# Substitutions in a minibinder against a sulfurtransferase

The target was a sulfurtransferase from Pseudomonadota.

Target sequence: MSEKKLMDFVAEARKNVKEIAPADLAEKMENGEDWLVVDVREPYEFEKMHAPNSILVPRGLLEGAADPNTPHRIDALVNAREKPVAVMCATGGRAAMSVQRLQDMGFTNVVNIAGGIKSWEGEDLPVESGAYTGPLP

Starting binder sequence: SRDEELERAVLELVRANRGERPLTEAEREELAERFGEGYTLVQFRRKVRELAKRFRAEELARRAQ

Co-folded model of the target and the binder:
Amino acid sequence: MSEKKLMDFVAEARKNVKEIAPADLAEKMENGEDWLVVDVREPYEFEKMHAPNSILVPRGLLEGAADPNTPHRIDALVNAREKPVAVMCATGGRAAMSVQRLQDMGFTNVVNIAGGIKSWEGEDLPVESGAYTGPLP
Amino acid sequence: SRDEELERAVLELVRANRGERPLTEAEREELAERFGEGYTLVQFRRKVRELAKRFRAEELARRAQ
């Protein structure tokens, strides 16, 4: 058996998660749907470019942020278990694995943003820059 | 025509930012005020995104020559 590589983990996660195209997500939000957008990248990546109104929860801190019974919880995320939640990363891989983890933690309507922030920008959707100023885990 | 006027307005915005970024929310809102009558919000924003995406690709290609 050869060891798994990054893309093996990404491929496995993508088989088990729903995806949404960036333009479709934007149109749903424009139509008034109350989505939570969770960016699982690192702070320096978020600072360079991010979707408006997204929260930053780096992938390595996700489980603590999503668990209501930890001091690291992020209320916006904990309270979103039954909301539509879309997960953002650079190109979709980290987000797919994060979606799978959130599903295991009881999130019933969580999807991967196909192609991540790169595809978001490529669809000419609005972006912002600057350090995240909201709660961190 | 009104469509031609919209296309010129989007192209001007893309050229002003040299194709280096998506249009801002303020720019999209101004386009909607000037040209959005007769569209739903979603239809109009889709039209603008498709124009801006095309013009941005063209501007970046032109600059690379």

Every structure and binding outcome described here was computed rather than measured.

## Round 1: L41K

Binder L41, in helix 3, only grazed target E30. Replacing it with lysine was predicted to improve binding, and the variant became the parent sequence. K41 made no closer contact, so the gain may have come from longer-range attraction to the acidic target surface.

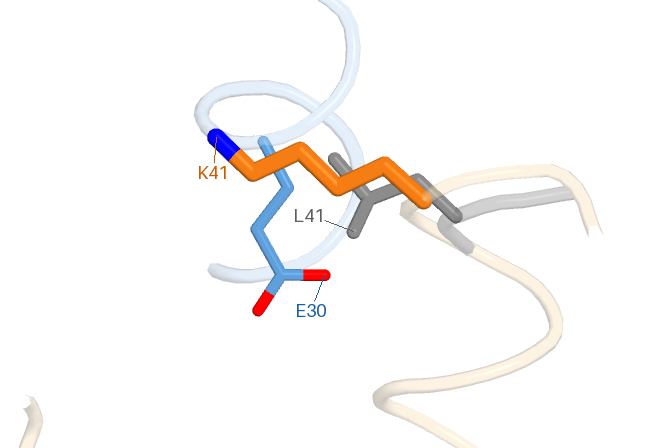
L41K beside target E30, with the old side chain in gray, the new one in orange and the target in blue. Here and below, any dashes link polar atoms that lie close in one sampled model; the text follows the consensus of the predictions, so the two can differ.

## Round 2: R28N, R49K and K53Y

Binder R28 in helix 2 formed a salt bridge with target D124, while R49 and K53 in helix 3 paired with target E27 and E123, respectively. The triple substitution scored far below the parent sequence and was discarded. The binder could not be placed reliably, plausibly because two positive partners for target carboxylates were gone.

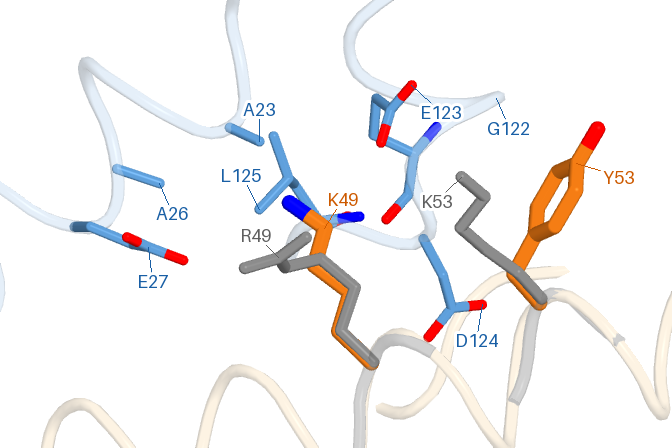
R49K and K53Y overlaid on the earlier pose, near target E27, E123 and D124.

## Round 3: E25K and R56K

In helix 2, binder E25 rested against target P126. In helix 3, binder R56 held target E121 through a salt bridge and a hydrogen bond to its backbone. Lysines at both positions were computed to be strongly unfavorable and were not kept. No dependable complex emerged. Lysine may have failed to reproduce arginine's two interactions, although the charge reversal at position 25 could also have been responsible.

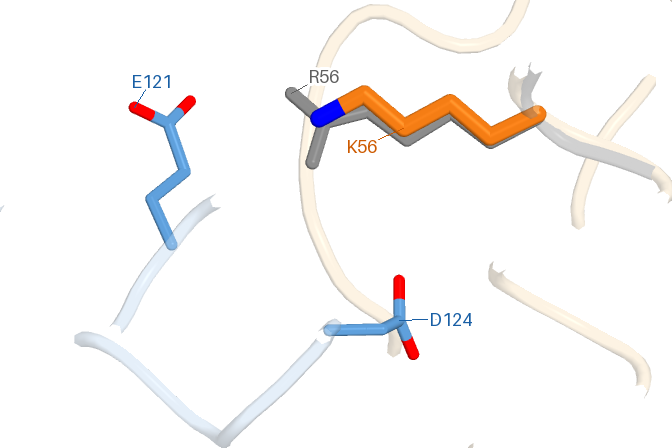
R56K overlaid on the earlier pose, with target E121 and D124.

## Round 4: R21Y, P22N and R45Y

In the binder loop, R21 brushed target D124 and P22 nestled against target E121, D124 and V127. Binder R45, in helix 3, formed a salt bridge with target E30. Together these substitutions were expected to hurt badly, so the parent sequence stood. The binding geometry became uncertain, perhaps through loss of proline's rigidity or of two positive charges.

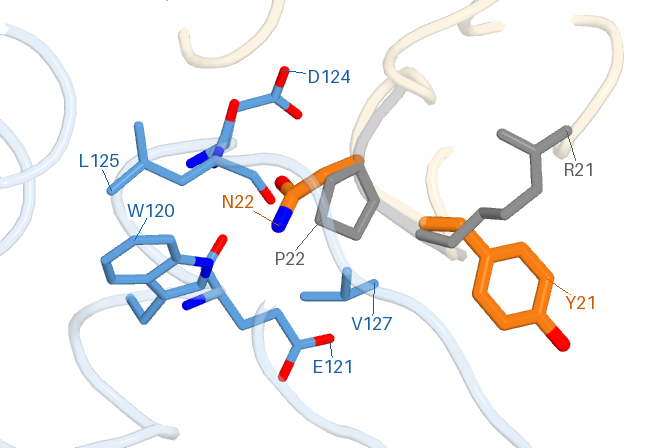
P22N and R21Y superimposed on the earlier pose, near target E121, D124 and V127.

## Round 5: A52S

The small side chain of binder A52, in helix 3, lay against target D124. Serine here was predicted to impair binding, and alanine stayed.

S52 nevertheless formed a hydrogen bond to target D124. Binder R49 also gained a salt bridge to target E123 and binder K53 reached target D124, while binder V42 lost contact with target N31. These changes did not clearly explain the result. In this sequence, the new hydrogen bond may not have repaid the cost of removing water from its polar partners.

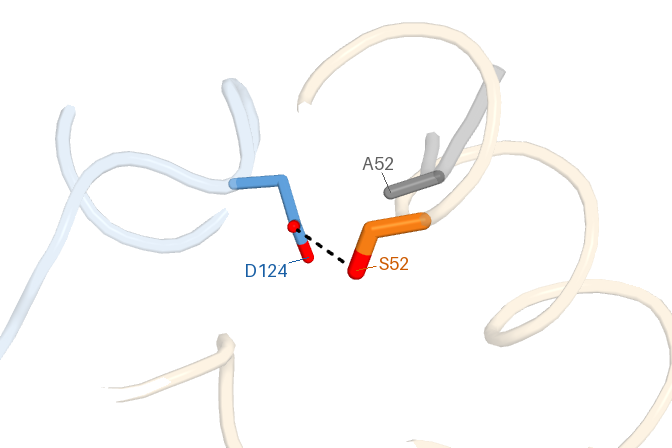
A52S next to target D124.

## Round 6: P22V and E25M

This pair replaced the loop proline that met target E121, D124 and V127, and the helix 2 glutamate beside target P126. It scored far below the parent sequence and was dropped. The prediction gave no trustworthy arrangement of the two chains. Valine is nonpolar but lacks proline's backbone constraint, so an altered loop was one possible cause, inseparable here from E25M.

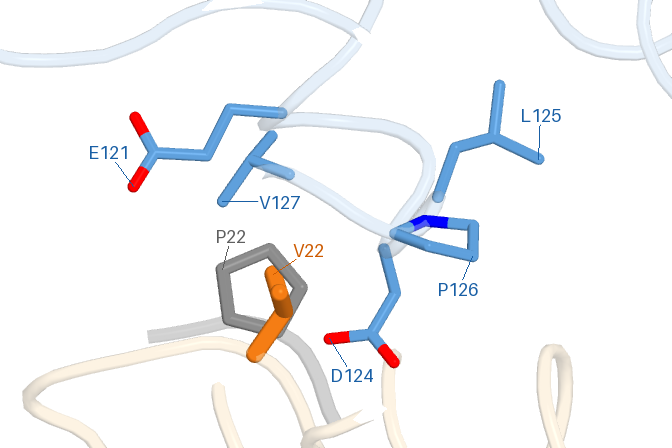
P22V with target E121, D124, P126 and V127.

## Round 7: K41R

Binder K41 sat in helix 3, just within reach of target E30. Arginine left predicted binding essentially unchanged, and the parent sequence kept lysine. R41 was equally peripheral, though binder K53 gained contact with target D124. The tie suggested that positive charge mattered more here than which side chain carried it.

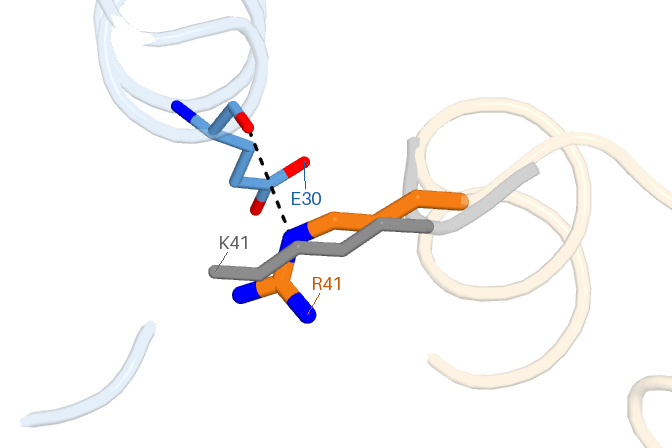
K41R beside target E30.

## Round 8: E20L and A52S

Binder loop residue E20 made glancing contact with target E121, and binder A52 leaned on target D124. The combination was computed to be unfavorable and was set aside. L20 remained marginal, and S52 again hydrogen-bonded to target D124. Because A52S alone had also scored below this parent sequence, serine was probably enough to account for the decline.

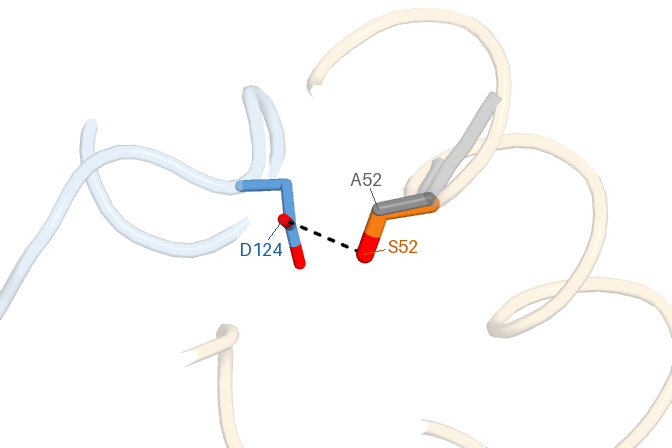
A52S facing target D124.

## Round 9: L23N and V42Y

Binder L23, in the loop, lightly touched target D124 and P126, while V42 in helix 3 fitted against target E27, E30 and N31. The substitutions were predicted to impair binding severely and were rejected. With the binder's position unresolved, the cause could only be inferred: tyrosine may have crowded the valine site, or asparagine may have unsettled the loop.

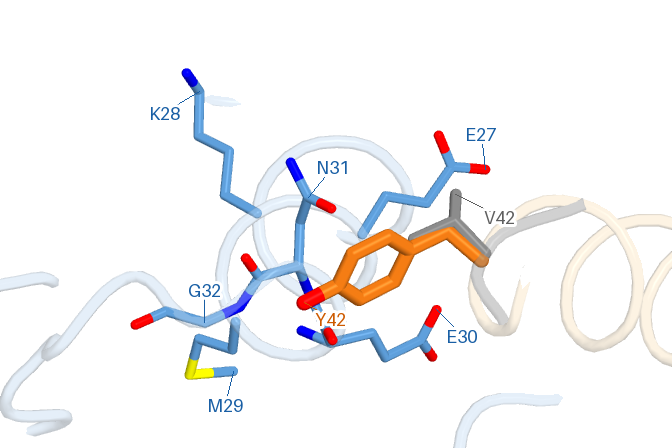
V42Y overlaid on the earlier pose, near target E27, E30 and N31.

## Round 10: R28Y, R49A and K53N

Binder R28, R49 and K53 supplied salt bridges to target D124, E27 and E123, respectively, and R49 also lay along target E123, D124 and L125. Replacing all three was expected to hurt greatly, and the parent sequence was retained. No well-defined complex resulted. Removing three positive charges opposite an acidic patch was a likely cause, though no single substitution could be blamed.

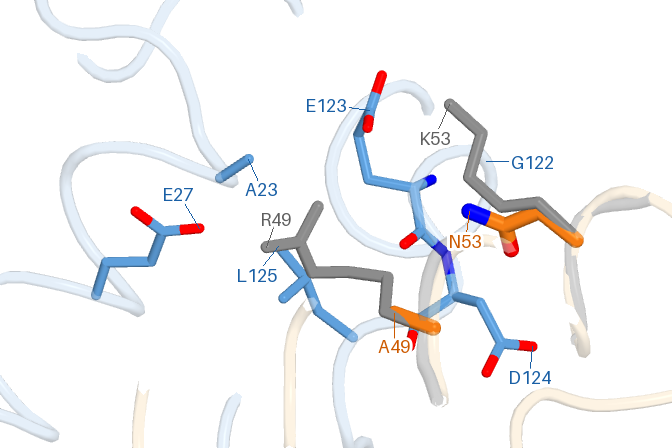
R49A and K53N placed on the earlier pose, with target E27, E123, D124 and L125.

## Round 11: L11E and K41I

Binder L11, in helix 1, had no persistent target contact, and binder K41 skimmed target E30. The variant scored far below the parent sequence and went no further. Its placement was unreliable, which such sparse contacts could not explain. Glutamate may have disturbed the binder's own fold, and both substitutions made its net charge more negative.

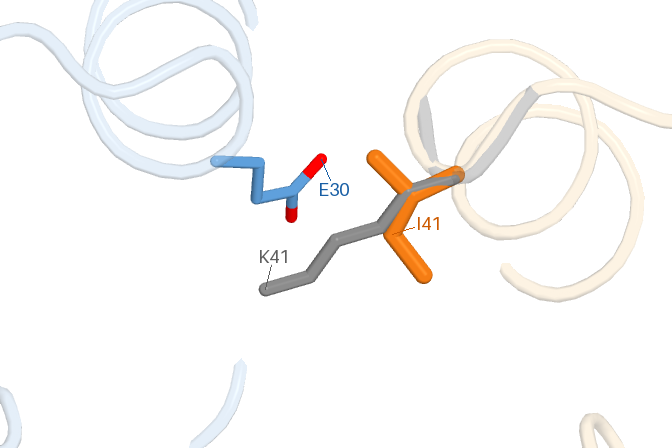
K41I overlaid on the earlier pose, beside target E30.

## Round 12: R28K

From helix 2, binder R28 formed a salt bridge with target D124, hydrogen-bonded to that residue's backbone and lay against target P126. Lysine was computed to be highly unfavorable, so arginine remained. Although charge was conserved, the binder no longer had a reliable position. This implied that the site depended on shape or hydrogen-bond geometry, which arginine's flat guanidinium group could supply and lysine's amine could not.

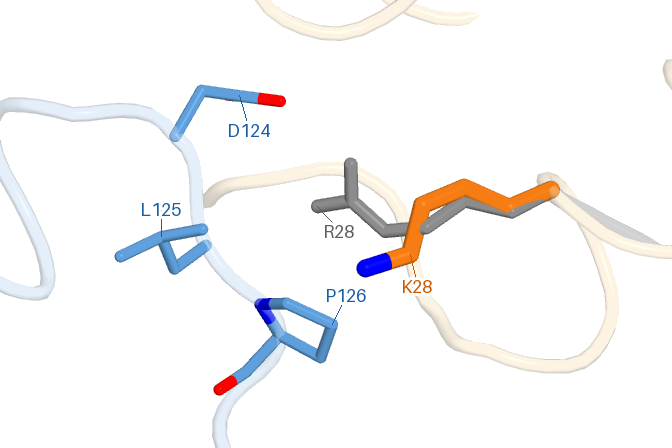
R28K superimposed on the earlier pose, with target D124, L125 and P126.

## Round 13: V42H, R46K and R56H

Along binder helix 3, V42 contacted target E27, E30 and N31, while R46 and R56 formed salt bridges with target E27 and E121, respectively. This set was predicted to impair binding sharply and was abandoned. No convincing bound arrangement was found. Histidine, mostly uncharged at neutral pH, may have been a poor replacement for R56 or too bulky at position 42, and lysine's shorter reach may also have mattered.

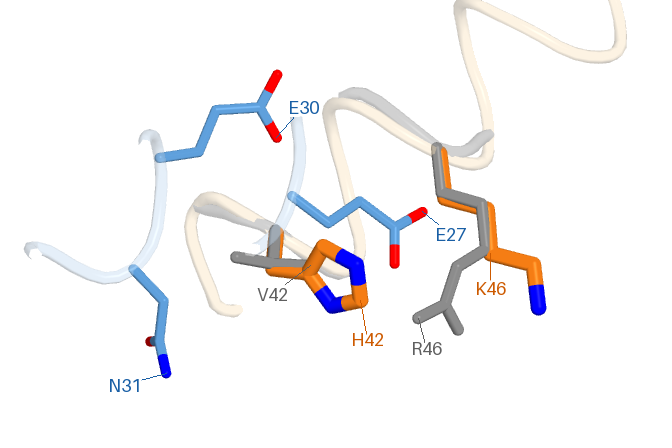
V42H and R46K overlaid on the earlier pose, near target E27, E30 and N31.

## Round 14: R21A, P22A and E25D

Binder loop residue R21 lay at the edge of target D124, its neighbor P22 met target E121, D124 and V127, and binder E25 touched target P126. The three smaller residues were expected to hurt considerably and were not adopted. The complex could not be modelled with confidence. All three variants lacking P22 had now fared poorly, which suggested a role for proline without isolating it.

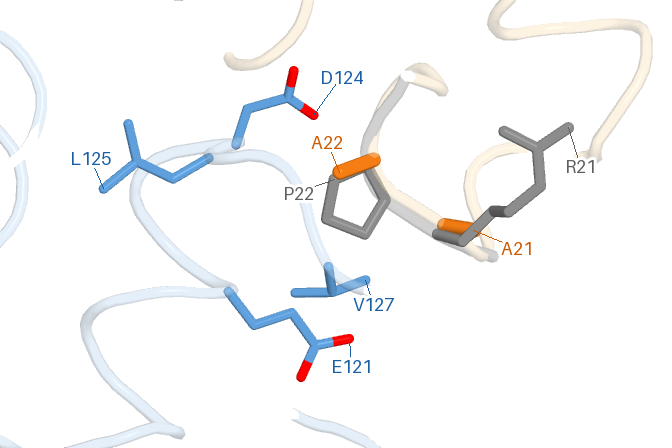
P22A and R21A placed on the earlier pose, with target E121, D124 and V127.

## Round 15: R28Y, E33R and K41R

In helix 2, binder R28 engaged target D124 and P126, whereas binder E33 made no lasting target contact. Binder K41 grazed target E30. The combination was computed to be favorable, and all three substitutions entered the parent sequence.

Y28 gave up the salt bridge but kept the hydrogen bond to the target D124 backbone and the contact with target P126. Binder R33 stayed off the interface, and R41 settled against target E30. Elsewhere, binder L23 gained a backbone-to-backbone hydrogen bond with target V127, binder E25 shifted from target P126 to P52, and binder K53 reached target D124.

Tyrosine's flat ring and hydroxyl may have supplied what lysine lacked in round 12. Unlike round 10, this variant also retained R49 and K53, and E33R may have added general electrostatic attraction. The gain could not be assigned to any one substitution.

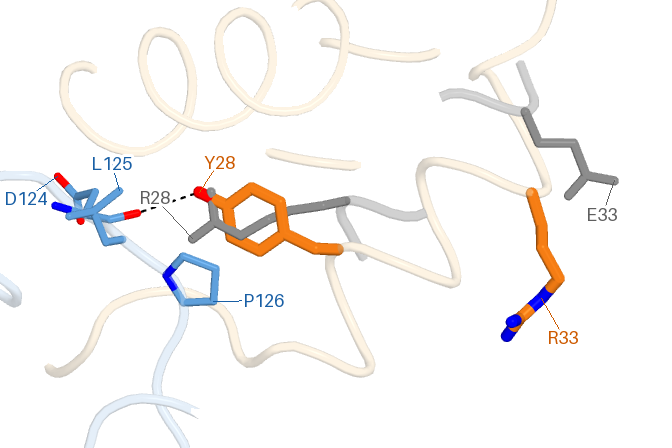
R28Y and E33R, with target D124, L125 and P126.

## Round 16: R45Y and A52S

In helix 3 of the new parent sequence, R45 lay against target E30 and formed a salt bridge with it, while A52 now scarcely reached target D124. The pair scored above the parent sequence and was carried forward.

Y45 lost the salt bridge but spanned target E30 and P126. S52 contacted and hydrogen-bonded to target D124, and binder R56 lost its hydrogen bond to the target E121 backbone. The added aromatic contact may have outweighed a cost of serine, or serine may have suited the altered interface better. The paired substitution could not distinguish these explanations.

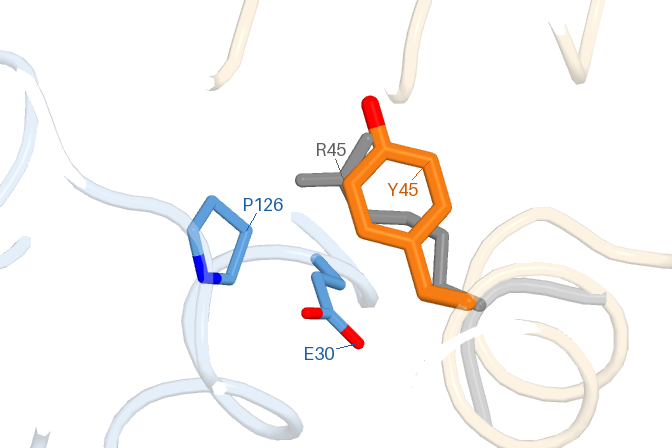
R45Y with target E30 and P126.

## The resulting design

The best design came from round 16. It carried R28Y, E33R, L41R, R45Y and A52S relative to the start, scored far above it, and had a confidently predicted interface.

Final binder sequence: SRDEELERAVLELVRANRGERPLTEAEYEELARRFGEGYTRVQFYRKVRELSKRFRAEELARRAQ

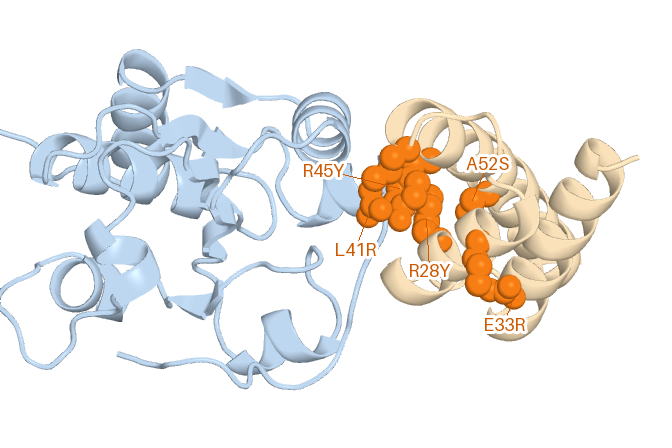
The final complex, with the target in pale blue, the binder in pale orange and side chains that differ from the start as orange spheres.

## What this target wants from a binder

The predictions favored a positively charged face on binder helix 3. R46 and R49 paired with target E27, K53 with target E123, and R56 with target E121 and D124. At binder position 41, near target E30, lysine scored above leucine and arginine served about equally well.

They also favored flat side chains against target P126. Binder position 28 accepted arginine or tyrosine, each donating a hydrogen bond to the target D124 backbone, and the best design added tyrosine at position 45. It retained compact V42 and loop residue P22, while the backbones of binder L23 and E25 hydrogen-bonded to target V127.

The predictions disfavored lysine at binder position 28, as well as combinations that removed several salt bridges, replaced P22, enlarged V42, or paired L11E with K41I. Serine at position 52 was unfavorable alone and was accepted only alongside Y45 in a later parent sequence, so an extra hydrogen bond did not by itself ensure better predicted binding.